# Mutations in an antibody Fv against a bacterial aryl-sulfate sulfotransferase

Target, aryl-sulfate sulfotransferase (residues written without a prefix): MSGGRIVKRSVLLAGHRTSVSIEEPFWDALKDMARARGLSLNSLIAQIDAERQDANLSSAIRVAVLAHYQDRDLAALRAG

Starting Fv (heavy chain H: and light chain L:, each numbered sequentially): VH: QVQLVQSGAEVKKPGSSVKVSCKASGYTSDFYYDNWVRQAPGQGLEWMGEIDAENGKTYYNEKFKAKATITADKSTSTAYMELSSLRSEDTAVYYCARASQFDLRKMKYWGQGTTVTVSS VL: DIQMTQSPSSLSASVGDRVTITCRASQDIRNRLNWYQQKPGKAPKLLIYYASRLQSGVPSRFSGSGSGTDFTFTISSLQPEDIATYFCQQVNSFPFTFGGGTKVEIK

In silico complex, binder last:
Amino acid sequence: MSGGRIVKRSVLLAGHRTSVSIEEPFWDALKDMARARGLSLNSLIAQIDAERQDANLSSAIRVAVLAHYQDRDLAALRAG
Amino acid sequence: QVQLVQSGAEVKKPGSSVKVSCKASGYTSDFYYDNWVRQAPGQGLEWMGEIDAENGKTYYNEKFKAKATITADKSTSTAYMELSSLRSEDTAVYYCARASQFDLRKMKYWGQGTTVTVSS
Amino acid sequence: DIQMTQSPSSLSASVGDRVTITCRASQDIRNRLNWYQQKPGKAPKLLIYYASRLQSGVPSRFSGSGSGTDFTFTISSLQPEDIATYFCQQVNSFPFTFGGGTKVEIK
């Protein structure tokens, strides 16, 4: 099992600092996602926050990361 | 709350064209894919194509590639679909539906539909 | 193009009945299948995505299962408000084809 170490991190959302607790592998993947889209990490997290429904922010981030990797074939086709 | 609002019903003569709009409100991202879906009277759903709102890239169902032109204006969060050389078999309800960058395969948000009627 | 064969095309059932609808894909679509409910005069509403994941706000009597080519949608206990046409849609590859639909009525 590769759950990774959970690290608490401070992020800036709409001018306010907010805390998220995310495993290192998910955080690293989130950074890669932001780079791929030409976004800052805070900007990507703000977009995830804006689209989350009932999920807390840490959970919404994990789900967004998972969906990104589950759909890489479609994303590659759309890019190409 | 995210809401997609489409332009009103159209009655058109054969040979003319129509442009349907789909405007989002409550949506805060610049990264999404707008899809167009057709439903002829009493018939099922047909996927027509999509547009990446960020860069304007389109992917069409070959069945509709000569009929439909899909465009977007991300500054107004609005997608458009123009249907050309209208014929009676183009009579249908046309829906827009949006997938976000985080749900690439999930058409979660739908417009109310635009009825296009083609009659002489 | 991937053909989606949905069955039955219509059904009648009593309130409280278990309703089962199937979709078969002409080739492997993994679990990239959505289910929609459409009421007359309304846009489709997403109920289930990735074959089995319930969309937020959708009642738990709706469920989906399957992978590969054979998929099942179930209403565990039919309610009067479930009168609608139900569609599957494969979202594995372009074009994102729909099944023909299943009209569900109350007897």

All structures and binding effects described here were computed, and confirming them would take experiments.

## H:S29G

H:S29G, in CDR-H1, was predicted to weaken binding greatly. The serine had only grazed Q47 and E51, yet the variant could not be placed reliably on the target. Glycine may have made the loop too flexible.

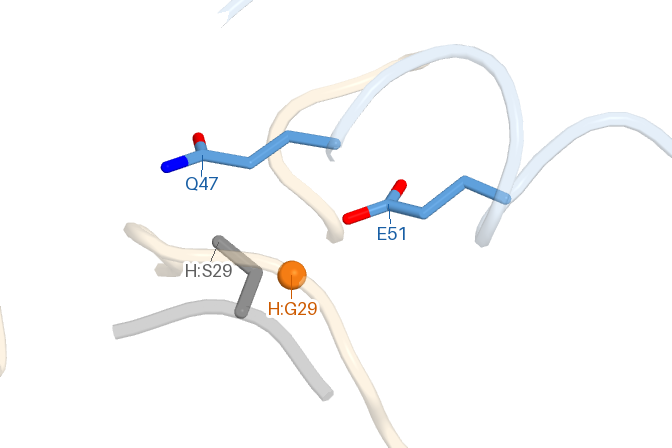
H:S29G overlaid on the template's pose near Q47 and E51, with the old side chain gray, the new one orange and target residues blue. Here and below, any dashes link polar atoms that lie close in one sampled model; the text counts only contacts that most of the models share.

## H:Y33M

The CDR-H1 variant H:Y33M was predicted to bind far worse. The tyrosine had no consistent contact with the target, so contacts did not explain why methionine left the binding mode uncertain.

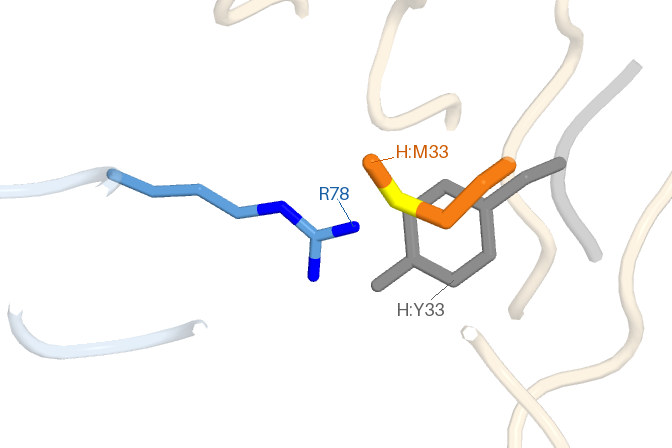
H:Y33M with target residue R78.

## H:L104M

H:L104M, in CDR-H3, was predicted to strengthen binding and became the template. Leucine had made no lasting contact, whereas the flexible methionine lay against D71 and L74. CDR-H2 gained contacts with R78 and A79, while H:Y27 lost its packing on E51 and H:F31 on Q47. The benefit may have come from this wider adjustment as much as from methionine itself.

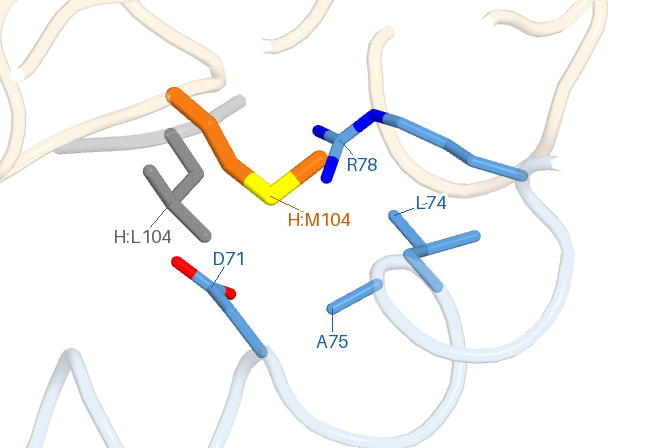
H:L104M with D71, L74, A75 and R78.

## H:F31W + H:Q101N

Together, H:F31W + H:Q101N were predicted to destabilize the complex severely. In CDR-H1, H:F31 had rested on R37 and L39, and in CDR-H3, H:Q101 had hydrogen-bonded to R37 and Q47. No dependable pose emerged for the variant. Either a bulkier ring or a shorter amide could have spoiled the fit around R37.

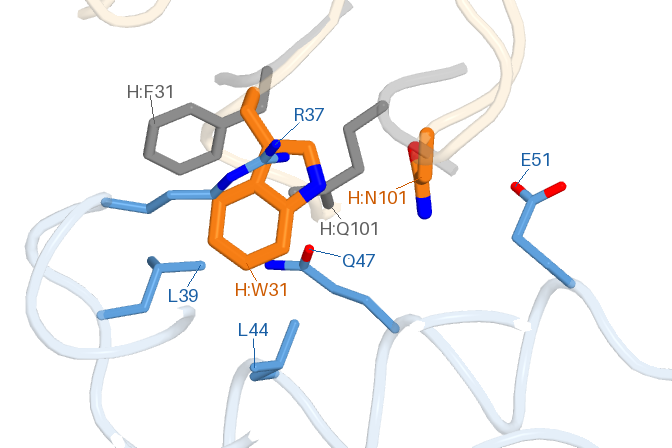
H:F31W + H:Q101N with R37, L39, L44, Q47 and E51.

## H:E50T + L:F96L

The variant H:E50T + L:F96L was predicted to bind worse. In CDR-H2, threonine traded the glutamate's salt bridge with R78 for packing on L74. In CDR-L3, phenylalanine had covered L74, but leucine only brushed L77. The pose shifted and other contacts with R78 were lost, suggesting that the charge pair, the ring or both had anchored this region.

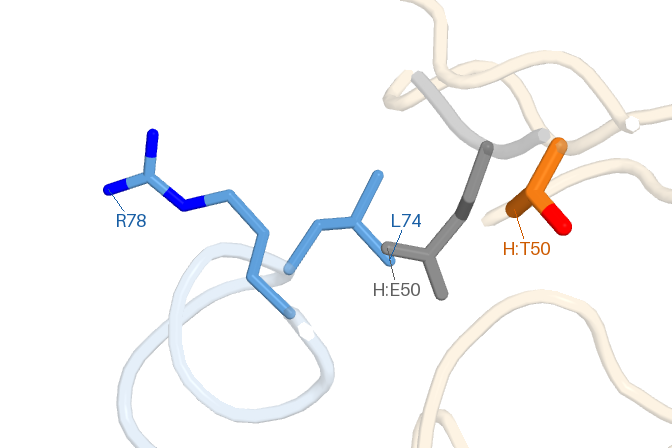
H:E50T with L74 and R78.

## H:R105K

H:R105K kept a positive charge in CDR-H3 and was predicted to weaken binding. Arginine had formed a salt bridge with D71 and leaned on L74. In the shifted pose, lysine did neither and sat near the like-charged R78. The longer reach and broad guanidinium group of arginine probably suited D71 better.

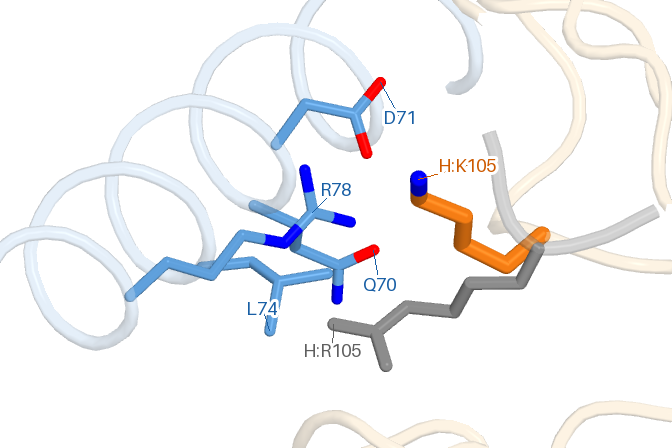
H:R105K with Q70, D71, L74 and R78.

## H:T58I

With H:T58I, in CDR-H2, binding was predicted to weaken sharply. Threonine had hydrogen-bonded to the backbone of A79 through both its main chain and its side chain. Isoleucine lacks the hydroxyl, which may explain why no convincing pose was found.

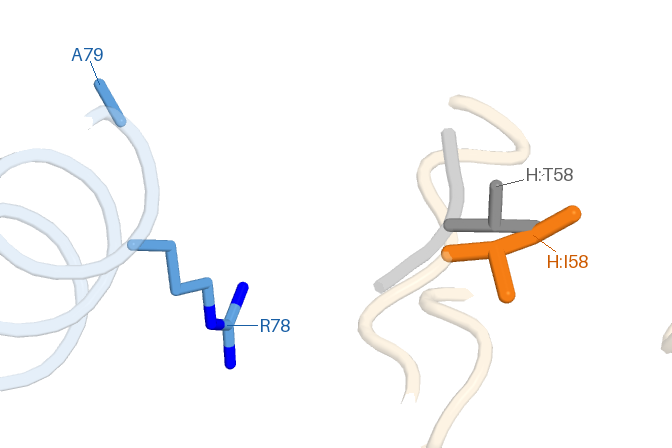
H:T58I with R78 and A79.

## H:D103T

H:D103T, in CDR-H3, was predicted to stabilize the complex and was carried forward. The aspartate had been close to the equally negative D71, whereas neutral threonine lightly touched V63 and A67. Relief of that repulsion was a plausible cause. CDR-H1 also gained contacts with Q47 and E51, although H:Q101 lost its hydrogen bond to Q47.

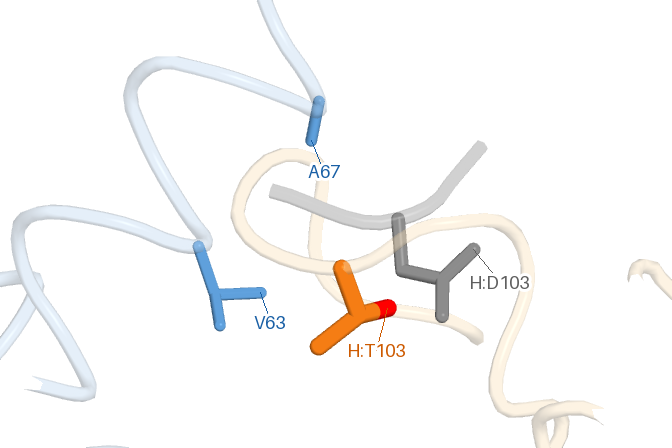
H:D103T with V63 and A67.

## H:G56S + H:K108N

The variant H:G56S + H:K108N was predicted to bind better and became the new template. In CDR-H2, serine skimmed A79, where glycine had made no regular contact. In CDR-H3, asparagine gave up the lysine's hydrogen bond to Q53, and H:K106 supplied one instead. Neither mutation could be credited alone.

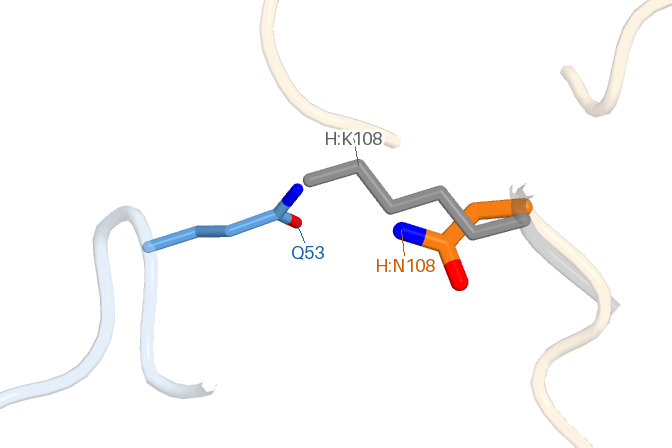
H:K108N with Q53.

## H:M104L

Reverting with H:M104L was predicted to leave binding about the same, and the template kept methionine. By now this position faced L66 and A67, against which either side chain packed. In this setting, a nonpolar residue of roughly this size appeared sufficient.

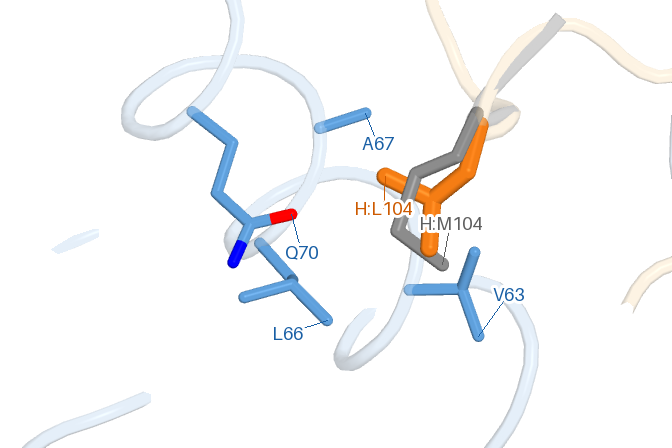
H:M104L with V63, L66, A67 and Q70.

## H:Q101F

H:Q101F was predicted to weaken binding substantially. Phenylalanine lay against R37 but could not reproduce the glutamine's hydrogen bond, and contacts from H:Y27 to E51 and from H:K106 to Q53 were also lost. R37 seemed to need a polar partner here.

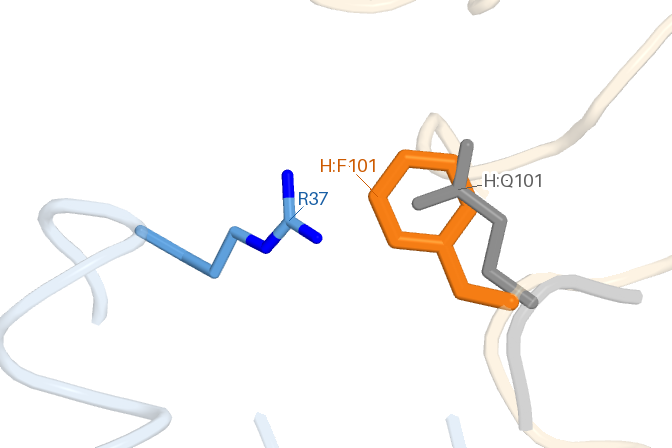
H:Q101F with R37.

## L:Y50H

The CDR-L2 mutation L:Y50H was predicted to destabilize the complex. Tyrosine had just reached V63, and the smaller histidine made no persistent contact. So marginal a loss gave only a partial explanation.

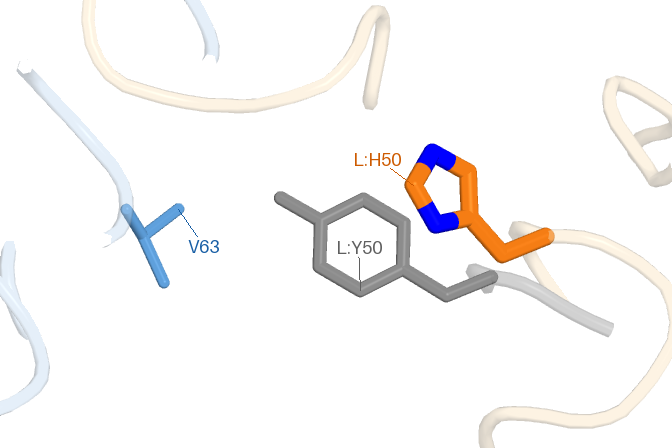
L:Y50H with V63.

## H:S29M + H:D52V

Much worse binding was predicted for H:S29M + H:D52V. Methionine kept the serine's packing on E51 but not its hydrogen bond to Q47. In CDR-H2, valine removed the aspartate's salt bridge with R78. The bridges from H:E50 to R78 and from H:E54 to R37 also disappeared, so the cost probably reflected a broad loss of polar pairing.

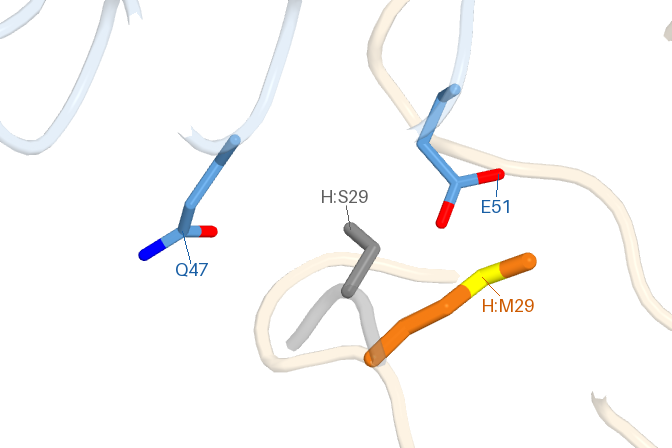
H:S29M with Q47 and E51.

## H:N108K + L:V91S

H:N108K + L:V91S was predicted to weaken binding. The restored lysine, like the asparagine, made only glancing contact with Q53, and the new CDR-L3 serine grazed L74, which valine had not steadily touched. H:M104 left L66 and A67, and H:K106 lost its bond to Q53. The harm thus looked indirect and could not be assigned to either mutation.

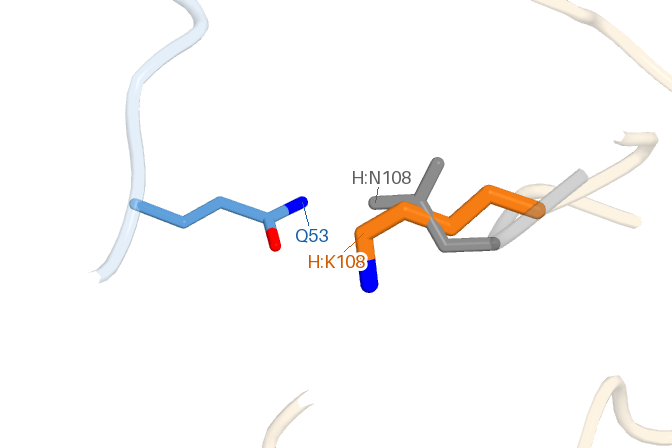
H:N108K with Q53.

## H:K57E + H:Y109H

The pair H:K57E + H:Y109H was predicted to destabilize the complex markedly. In CDR-H2, lysine had packed against R78 and A79. Glutamate kept only the R78 contact and formed no salt bridge, while the neighbouring H:T58 lost its backbone bond to A79. At the end of CDR-H3, histidine gained a hydrogen bond to E51, which tyrosine had merely brushed, but H:Y27 lost its own. The new bond apparently could not offset these losses.

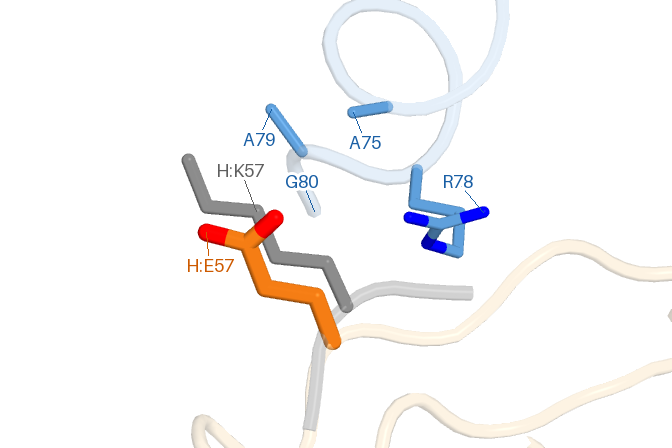
H:K57E with A75, R78, A79 and G80.

## H:Y27D + H:Y33M

The CDR-H1 variant H:Y27D + H:Y33M was predicted to bind far worse. H:Y27 had both packed against and hydrogen-bonded to E51, whereas aspartate offered only faint contact and a like charge. H:Y33, by now hydrogen-bonded to D71, gave way to a methionine resting on R78. Since H:Y33M alone had fared badly in an earlier template, the share due to H:Y27D remained unclear.

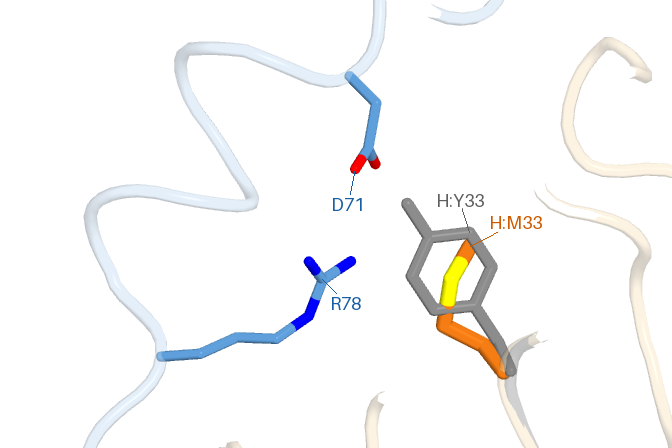
H:Y33M with D71 and R78.

## H:Q101W

For H:Q101W, binding was predicted to weaken greatly. Like phenylalanine, tryptophan replaced the hydrogen bond to R37 with packing. H:F31 lost its contact with R37 and H:Y27 its hold on E51, suggesting that a large ring here unsettled CDR-H1.

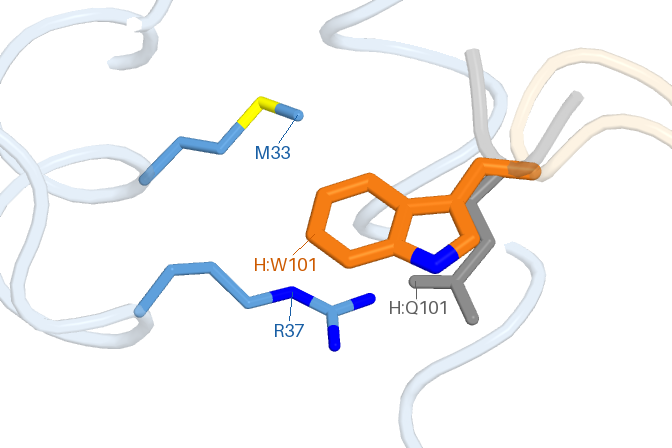
H:Q101W with target residues M33 and R37.

## The final design

The best design carried H:G56S + H:D103T + H:L104M + H:K108N. It had a confidently modelled interface and was predicted to bind far better than the starting Fv.

Final sequence: VH: QVQLVQSGAEVKKPGSSVKVSCKASGYTSDFYYDNWVRQAPGQGLEWMGEIDAENSKTYYNEKFKAKATITADKSTSTAYMELSSLRSEDTAVYYCARASQFTMRKMNYWGQGTTVTVSS VL: DIQMTQSPSSLSASVGDRVTITCRASQDIRNRLNWYQQKPGKAPKLLIYYASRLQSGVPSRFSGSGSGTDFTFTISSLQPEDIATYFCQQVNSFPFTFGGGTKVEIK

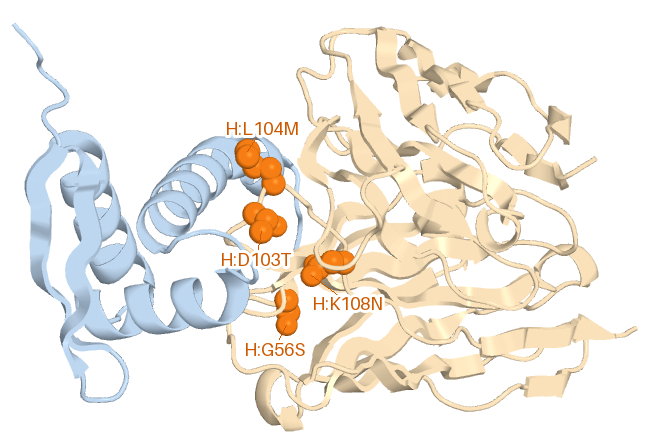
The final complex, with the target pale blue, the binder pale orange and side chains that differ from the start as orange spheres.

## What the predictions favored

The predictions favored nonpolar side chains against the target's helices. H:F102 packed among L44, Q47, I48 and A64, methionine or leucine at H:104 covered L66 and A67, and the rings of L:F94 and L:F96 met L74, although H:F102 and L:F94 were never varied.

Around these, the favored designs gave polar target residues matching partners. R37 took glutamine at H:101 and glutamate at H:54, with H:F31 packed alongside. Q47 and E51 took hydrogen bonds from H:S29 and H:Y27, respectively. D71 took arginine at H:105 and tyrosine at H:33, with a neutral residue preferred at H:103. R78 took the acids H:E50 and H:D52, while H:K57 and H:T58 held A79.

The clearest changes to avoid were aromatic rings at H:101, glycine at H:29, methionine at H:33, isoleucine at H:58, lysine at H:105 and histidine at L:50. Removing the acids facing R78 was also disfavored, though only ever alongside another mutation.